A binder for this site has to cover greasy side chains without stranding the charges and backbone groups beside them, which are comfortable in water. The target is an unannotated Actinomycetes protein, possibly a single domain of it, and the site combines largely hydrophobic helical surfaces with loops carrying an aspartate, an asparagine and a lysine.

Target sequence: MTVAALGVNYRTPQEIMDVAEPVIRAALPDANVPTSIRRTGVPVEYGDVASLSTVLADWLGSTTGGTACVIGDPTFRQSDRISSLTPQLAKGLEFDLVVLIDPDSFGSGIAGAVDTYVAMTRATGLLVILTSSQRERIE

Starting design, a 64-residue minibinder: QSEFFRRNPAELRRYMRSFIRALERTGGEPTRENIELFFEIQDLPQDPELIELFEEMVREYFAQ

Folding the sequences together gives this model.
């Protein structure tokens, strides 16, 4: 078991690390990525950005405690239990739920891969990745 | 430790080659920012003198 220098800790579920590791290794093949021994049985979830309010409402309804973070939408207004942060501002913090909005837009290169990896690994319970469609018409 | 790399430049050069692979995979440039992120991910000492030595190794690699 190893501790990563970017504040990845032992509390990140292996299900999330399984998704996060390929992200950082695509940029840094030899990255020092810790192996978590913590498995929750909760897979990473994927959806469309239009699902954000439903995802948050379902999570709030499923638990009376804990905190969540939305990362990647600067227009999202935070509330009592739900933060709105950038990957950099979330570094070193932990949340029961993390929702990433369009993580492909977090940037390119080494910095973008690090930002995405850091954002994913803030979750101690559930990670949800929401993406938008360039061709989707709202109207 | 920084002293280890001063005594073992071959080890630092191995990390330099790993960094070059990362630049190739990402289409990135050998900027100070990218080197600092690489050091952080690889758990290398954040010693400015070591980072400067690494920068020079990278510059020499591209200059040949």
């Amino acid at each position: 078991m190893t501790v990563a220098a970017l504040g990845v800790n032992y509390r990140t579920p292996q299900e999330i690390m399984d998704v996060a590791e390929p992200v950082i290794r695509a940029a840094l093949p030899d990255a020092n990525v810790p192996t978590s021994i913590r498995r929750t049985g909760v897979p990473v979830e994927y959806g469309d950005v239009a699902s954000l309010s439903t995802v948050l409402a379902d999570w709030l309804g499923s638990t009376t405690g804990g905190t969540a973070c939305v990362i990647g939408d600067p227009t999202f207004r935070q509330s009592d239990r739900i933060s709105s942060l950038t990957p950099q501002l979330a570094k070193g913090l932990e949340f029961d739920l993390v929702v990433l909005i369009d993580p492909d837009s977090f940037g390119s290169g080494i910095a973008g891969a690090v930002d995405t990896y850091v954002a994913m690994t803030r979750a101690t319970g559930l990670l949800v990745i929401l993406t938008s469609s360039q061709r989707e018409r709202i109207e | 430790q920084s002293e280890f790399f001063r005594r073992n430049p071959a080890e630092l050069r191995r990390y330099m080659r790993s960094f070059i692979r990362a630049l190739e995979r990402t289409g990135g440039e050998p900027t100070r920012e990218n080197i600092e992120l690489f050091f952080e991910i690889q758990d290398l000492p954040q010693d400015p003198e070591l980072i400067e030595l690494f920068e020079e190794m990278v510059r020499e690699y591209f200059a040949q």

All structures and binding changes here are computational predictions, not laboratory observations.

The binder presents two helices. From helix 2, F19 and A22 lie against target I110, while S18 and R21 engage target D30. From helix 3, L37, F38 and I41 cover a hydrophobic patch around target L28 and V114, and E40 pairs with target K91. Each mutant is built on and compared with the template, meaning the best design so far.

With S18V and E40D, computed binding goes down. Valine lacks the hydroxyl that lets S18 hydrogen-bond to target D30, and aspartate has a shorter reach than E40 for the salt bridge to target K91. The mutant cannot be placed reliably on the target, so either loss is only a possible cause.

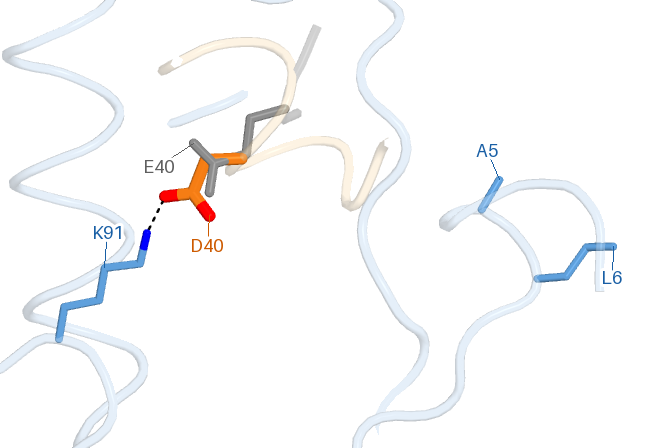
E40D near target A5, L6 and K91, with the old side chain in gray, the new one in orange and target residues in blue. Only one of the repeated predictions is pictured each time, with dashes for its possible hydrogen bonds; the description keeps to bonds found in a majority of the models.

N34K with I41L gives a predicted loss. In the template's helix 3, N34 rests on target I110, and I41 nestles among target I24, L28, A31 and V114. Lysine brings a charge to a greasy surface and leucine moves a branch point, but no dependable structure emerges to show which matters.

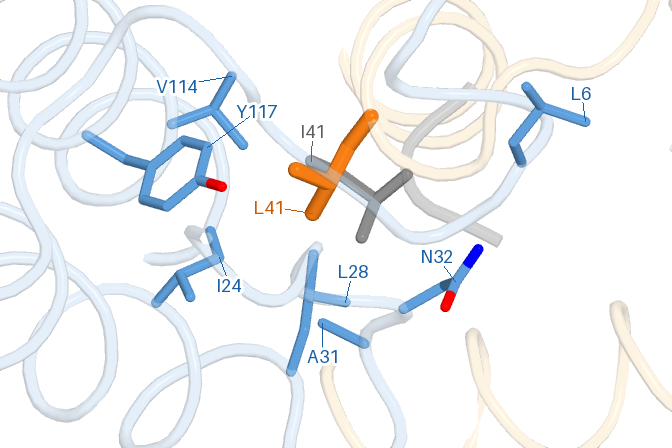
I41L among target L6, I24, L28, A31, N32, V114 and Y117.

The helix 3 mutant N34E, F38I, E40L is inferior by the score. It puts an acid beside target I110, removes the ring lying on target L28 and gives up the charge that pairs with target K91. Any of these could hurt, and its binding geometry is uncertain.

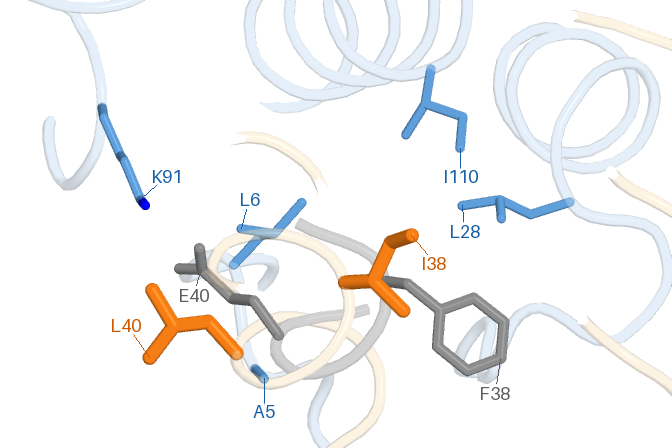
E40L and F38I, laid onto the template's pose, with target A5, L6, L28, K91 and I110.

F19W and R21Y together reduce predicted binding. Tyrosine cannot reproduce the salt bridge from R21 to target D30, and tryptophan may be too broad for the spot F19 occupies against target I110. Both ideas are inferred from the template, since the mutant has no trustworthy placement.

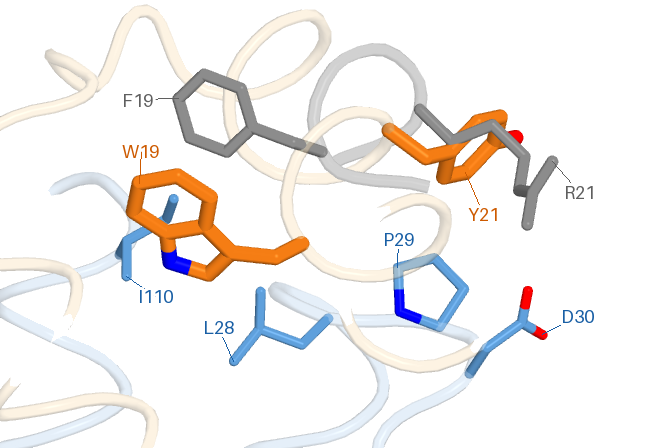
R21Y and F19W beside target L28, P29, D30 and I110.

Computed binding falls with S18D, F19Y and E33R. Aspartate replaces a hydrogen-bond partner of target D30 with a like charge, which plausibly repels it. But tyrosine also adds a hydroxyl near target I110, and position 33, which only grazes target A111, reverses its charge. The modelled complex is too uncertain to separate these effects.

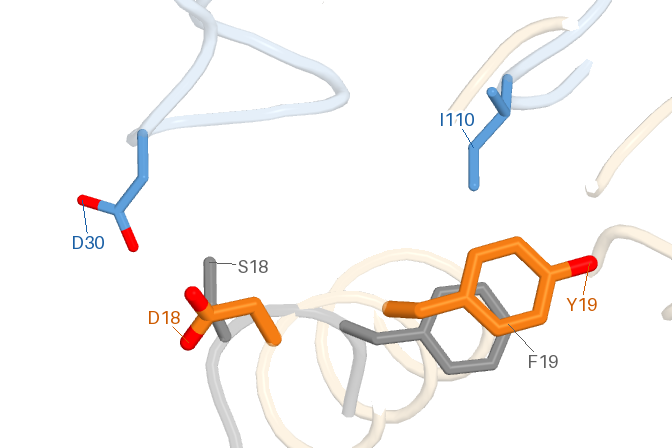
S18D and F19Y with target D30 and I110.

L23D alone brings a predicted loss. This helix 2 leucine only brushes target I110, yet the mutant has no well-defined way of docking. A carboxylate may be costly in these hydrophobic surroundings, or aspartate, a poor helix former, may unsettle the binder itself.

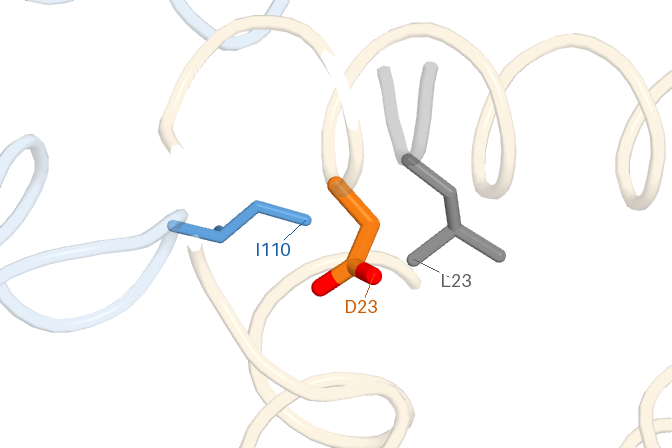
L23D next to target I110.

Q42N produces a large predicted gain. At the end of helix 3, glutamine hydrogen-bonds to the backbone of target D30; asparagine, one methylene shorter, bonds to the backbone of target N32 instead. Binder S18 also settles against target D30. The shorter amide may let this target loop sit more snugly, though the contact changes are modest for such an effect. This mutant becomes the template.

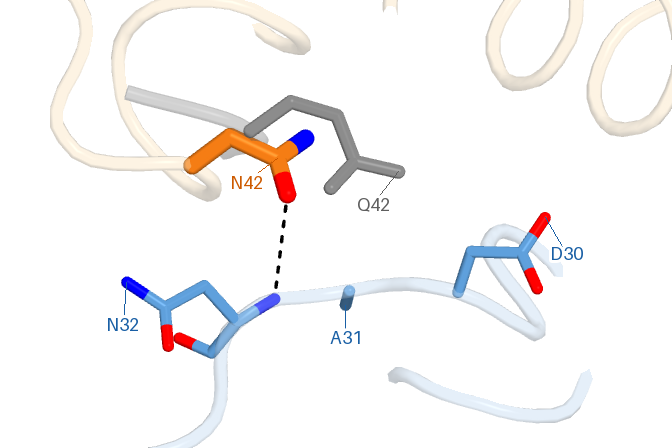
Q42N along target D30, A31 and N32.

With S18K and N34I, computed binding drops sharply. A long lysine replaces the serine fitted against target D30, and isoleucine replaces the amide on target I110. On paper both look complementary, yet no convincing complex results. Matching charge or greasiness may count for little if the shape is unsuitable.

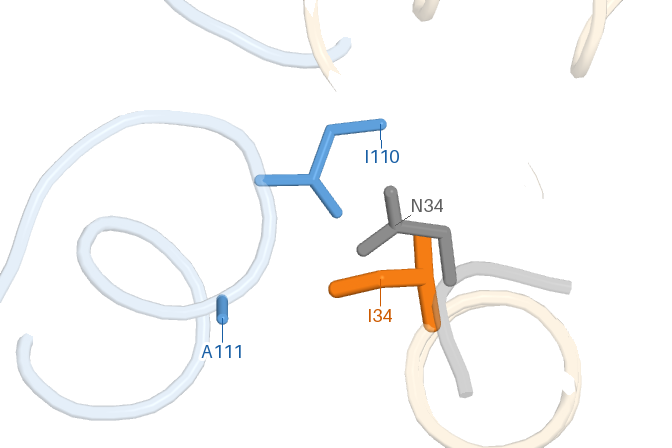
N34I beside target I110 and A111.

The combination of F19Y, N34D and E40Y is far inferior by the score. Y19 makes closer contact with target I110 than the phenylalanine does, but D34 only skims that residue, where N34 rests firmly. Y40 lies against target K91 and V118 without the salt bridge, and binder L37 and I41 slip off target I110 and L28, respectively. The added aromatic contact apparently cannot repay these losses.

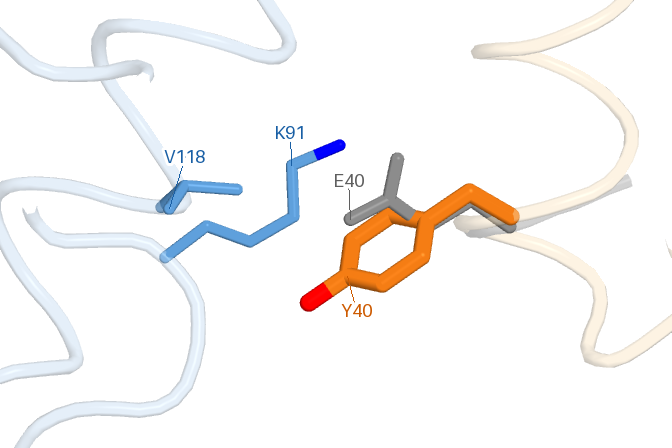
E40Y with target K91 and V118.

L37A leaves predicted binding essentially unchanged. Alanine still meets target A111 and V114 but no longer reaches target I110, which binder F19, A22 and L23 now close in on. Meanwhile binder I41 loses touch with target L28 and A31, and binder N42 loses its backbone hydrogen bond. The gains and losses seem to cancel, and the template stays as it is.

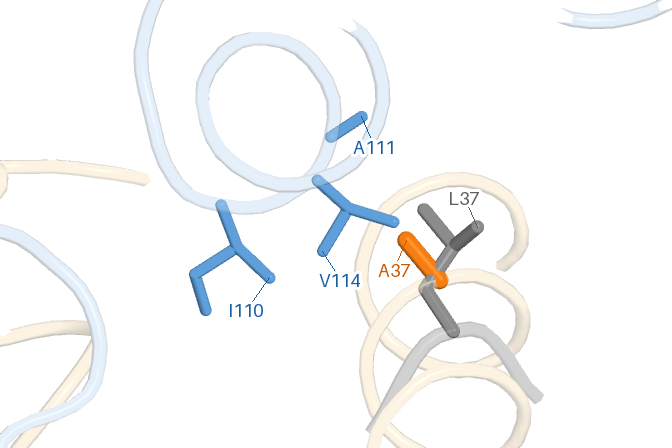
L37A facing target I110, A111 and V114.

Computed binding goes up when G28D, L37A and N42Q come together. The binder's loop glycine has no lasting target contact, whereas D28 leans on target I110 and hydrogen-bonds to its backbone. That residue begins a helix, where exposed NH groups typically welcome a carboxylate. A37 again accompanies closer packing of helix 2 on target I110, and the restored Q42 touches target A31 while bonding to the backbone of both D30 and N32.

Since L37A alone is neutral, the gain probably needs G28D, N42Q or some interplay among the mutations, and the preferred amide at position 42 may depend on its surroundings. All three pass into the new template.

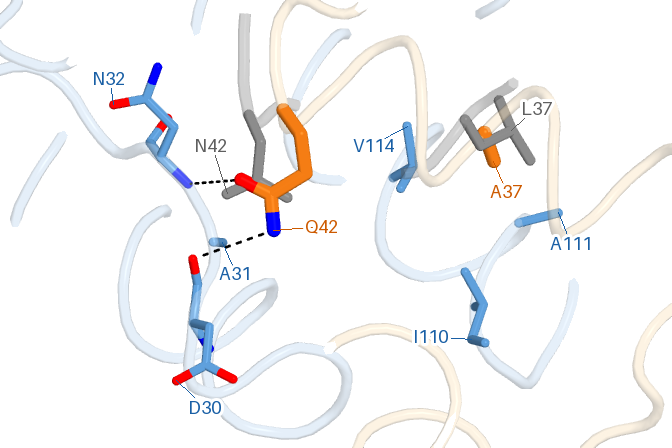
L37A and N42Q with target D30, A31, N32, I110, A111 and V114.

R25L, T26W and A37R cause a large predicted loss. Binder L25 keeps the contact with target P29, W26 spreads from target A27 onto A26 and G109, and R37 adds target Q88 and a salt bridge to target D115. Binder N34, however, comes away from target I110. The contacts do not readily explain so steep a fall, although the extra bulk may disturb the seating of the helices.

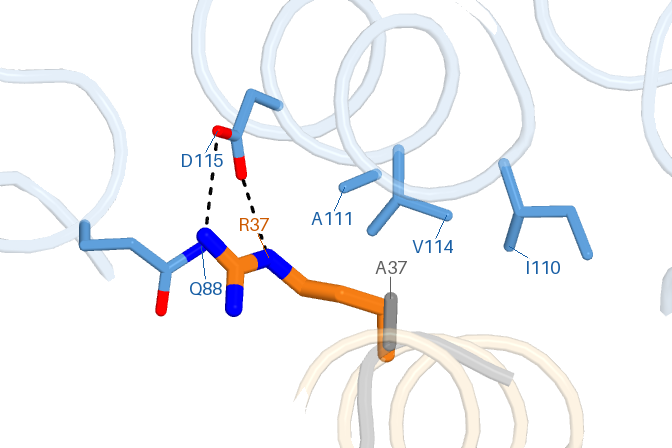
A37R among target Q88, I110, A111, V114 and D115.

Predicted binding is greatly reduced by L23F. In this template the leucine sits against target I110, while the larger ring hardly reaches it. Across the interface, binder Q42 and D43 lose their hydrogen bonds to target N32, suggesting that a poor fit at position 23 shifts the binder more widely.

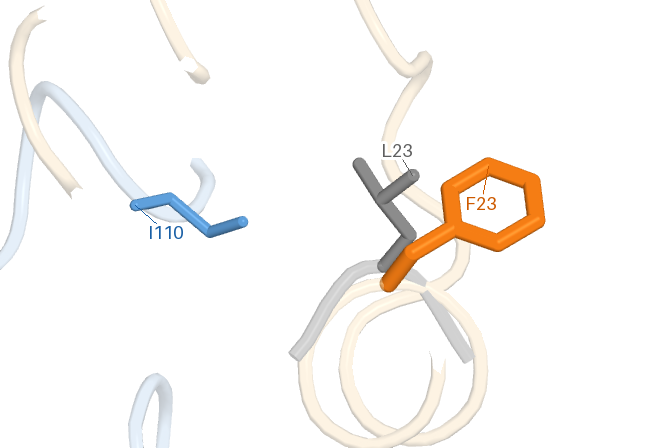
L23F next to target I110.

The mutant carrying F19W, A22F and N34M is inferior by the score. All three original residues touch target I110, and N34 also bonds to the backbone of target A111. The mutant docks differently: W19 lies near target D73 and L85, F22 near target P87 and F106, and M34 finds no stable partner. The larger side chains probably no longer fit around target I110.

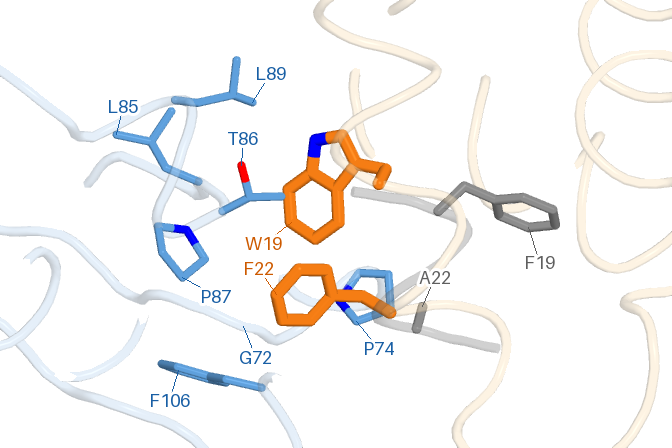
A22F and F19W, with the old binder laid onto the new pose, near target G72, P74, L85, T86, P87, L89 and F106.

I41L on its own sends computed binding down. Leucine keeps the isoleucine's contacts with target I24, V114 and Y117 and adds L28 and A31. However, binder Q42 loses its bonds to the backbone of target D30 and N32, and binder D43 lets go of target N32. Moving a methyl group appears to buy hydrophobic contact at the expense of the polar network next door.

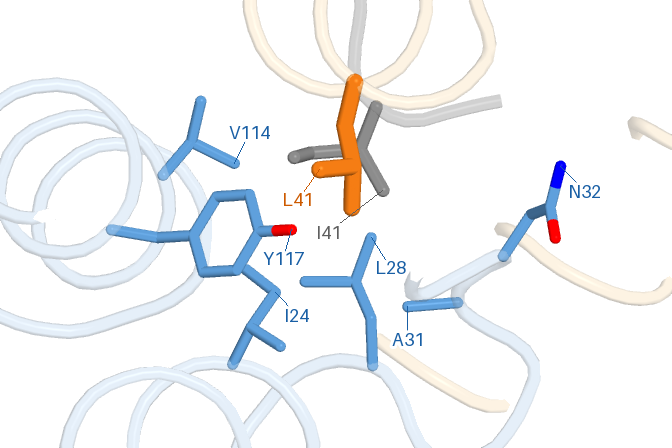
I41L surrounded by target I24, L28, A31, N32, V114 and Y117.

F19E results in a heavy predicted loss. The phenyl ring that covers target I110 gives way to a carboxylate, and the binder no longer adopts a clear bound position. A likely reason is that glutamate both removes hydrophobic surface and resists being taken out of water.

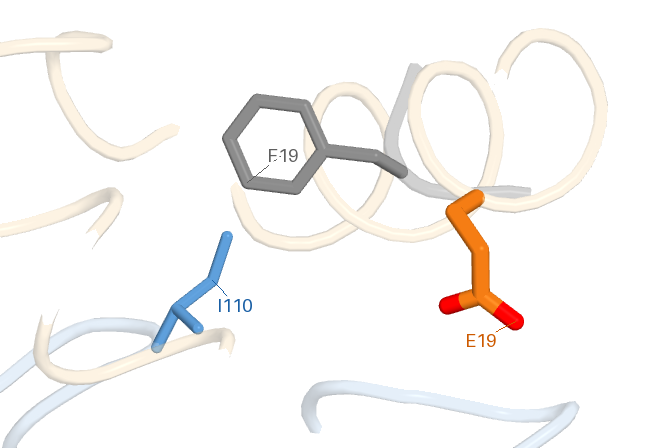
F19E, laid onto the template's pose, beside target I110.

With S18Q and E33V, predicted binding is improved. Q18 stays against target D30 but lacks the serine's hydrogen bond, and V33 touches target A111 more lightly than the glutamate does. These contacts do not account for the gain. Glutamine's greater helix propensity could help, as could removing an acid near binder D28, but neither mutation is tested alone. Both are kept.

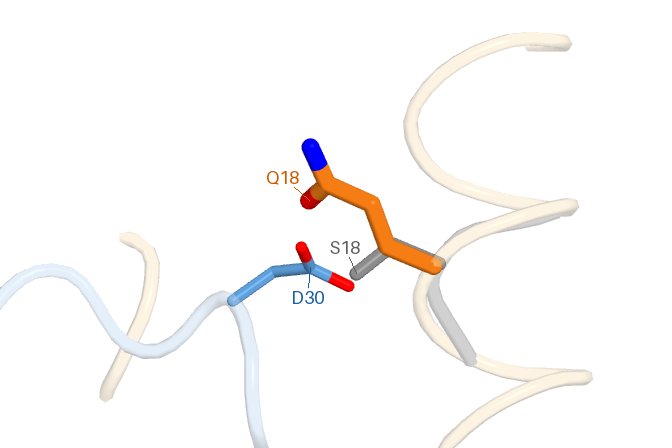
S18Q beside target D30.

That mutant is the best design of the series, far superior to the start by the score. It differs by S18Q, G28D, E33V and L37A, with position 42 back at glutamine, and its interface is modelled with confidence.

Final sequence: QSEFFRRNPAELRRYMRQFIRALERTGDEPTRVNIEAFFEIQDLPQDPELIELFEEMVREYFAQ

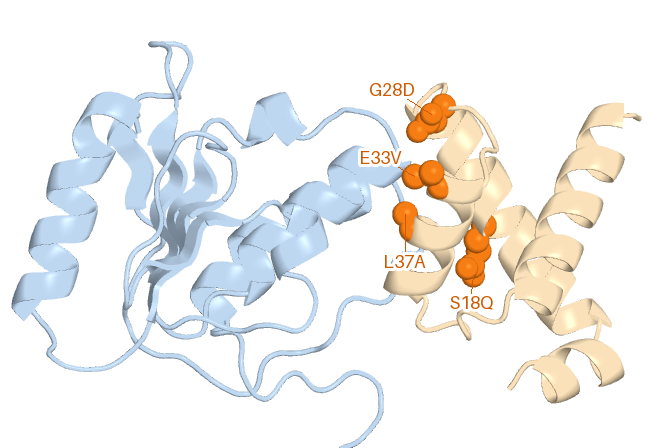
The whole final complex, with the target in pale blue, the binder in pale orange and side chains that differ from the start as orange spheres.

The predictions favor a binder that wraps target I110 closely, using phenylalanine at 19, alanine at 22, leucine at 23 and asparagine at 34. In the best design, binder D28 and N34 also bond to the backbone of target I110 and A111. Alanine is enough at binder position 37, while F38 and a branched I41 cover the hydrophobic patch around target L28 and V114.

Around that core, the favored design keeps R21 paired with target D30, E40 paired with target K91, and a neutral polar residue at 18. An amide at binder position 42 holds the backbone of the target's D30 to N32 loop, helped by binder D43, with asparagine preferred in the starting context and glutamine serving in the final one.

The clearest things to avoid, by these predictions, are acids at binder positions 19 and 23, phenylalanine at 23 and leucine at 41. Bulky residues at 22, 26 and 37, and changes to either salt bridge, also fare poorly, though only tested alongside other mutations. Extra contact alone is a poor guide here: the predictions favor side chains that fit the hydrophobic surface while leaving the neighboring backbone hydrogen bonds intact.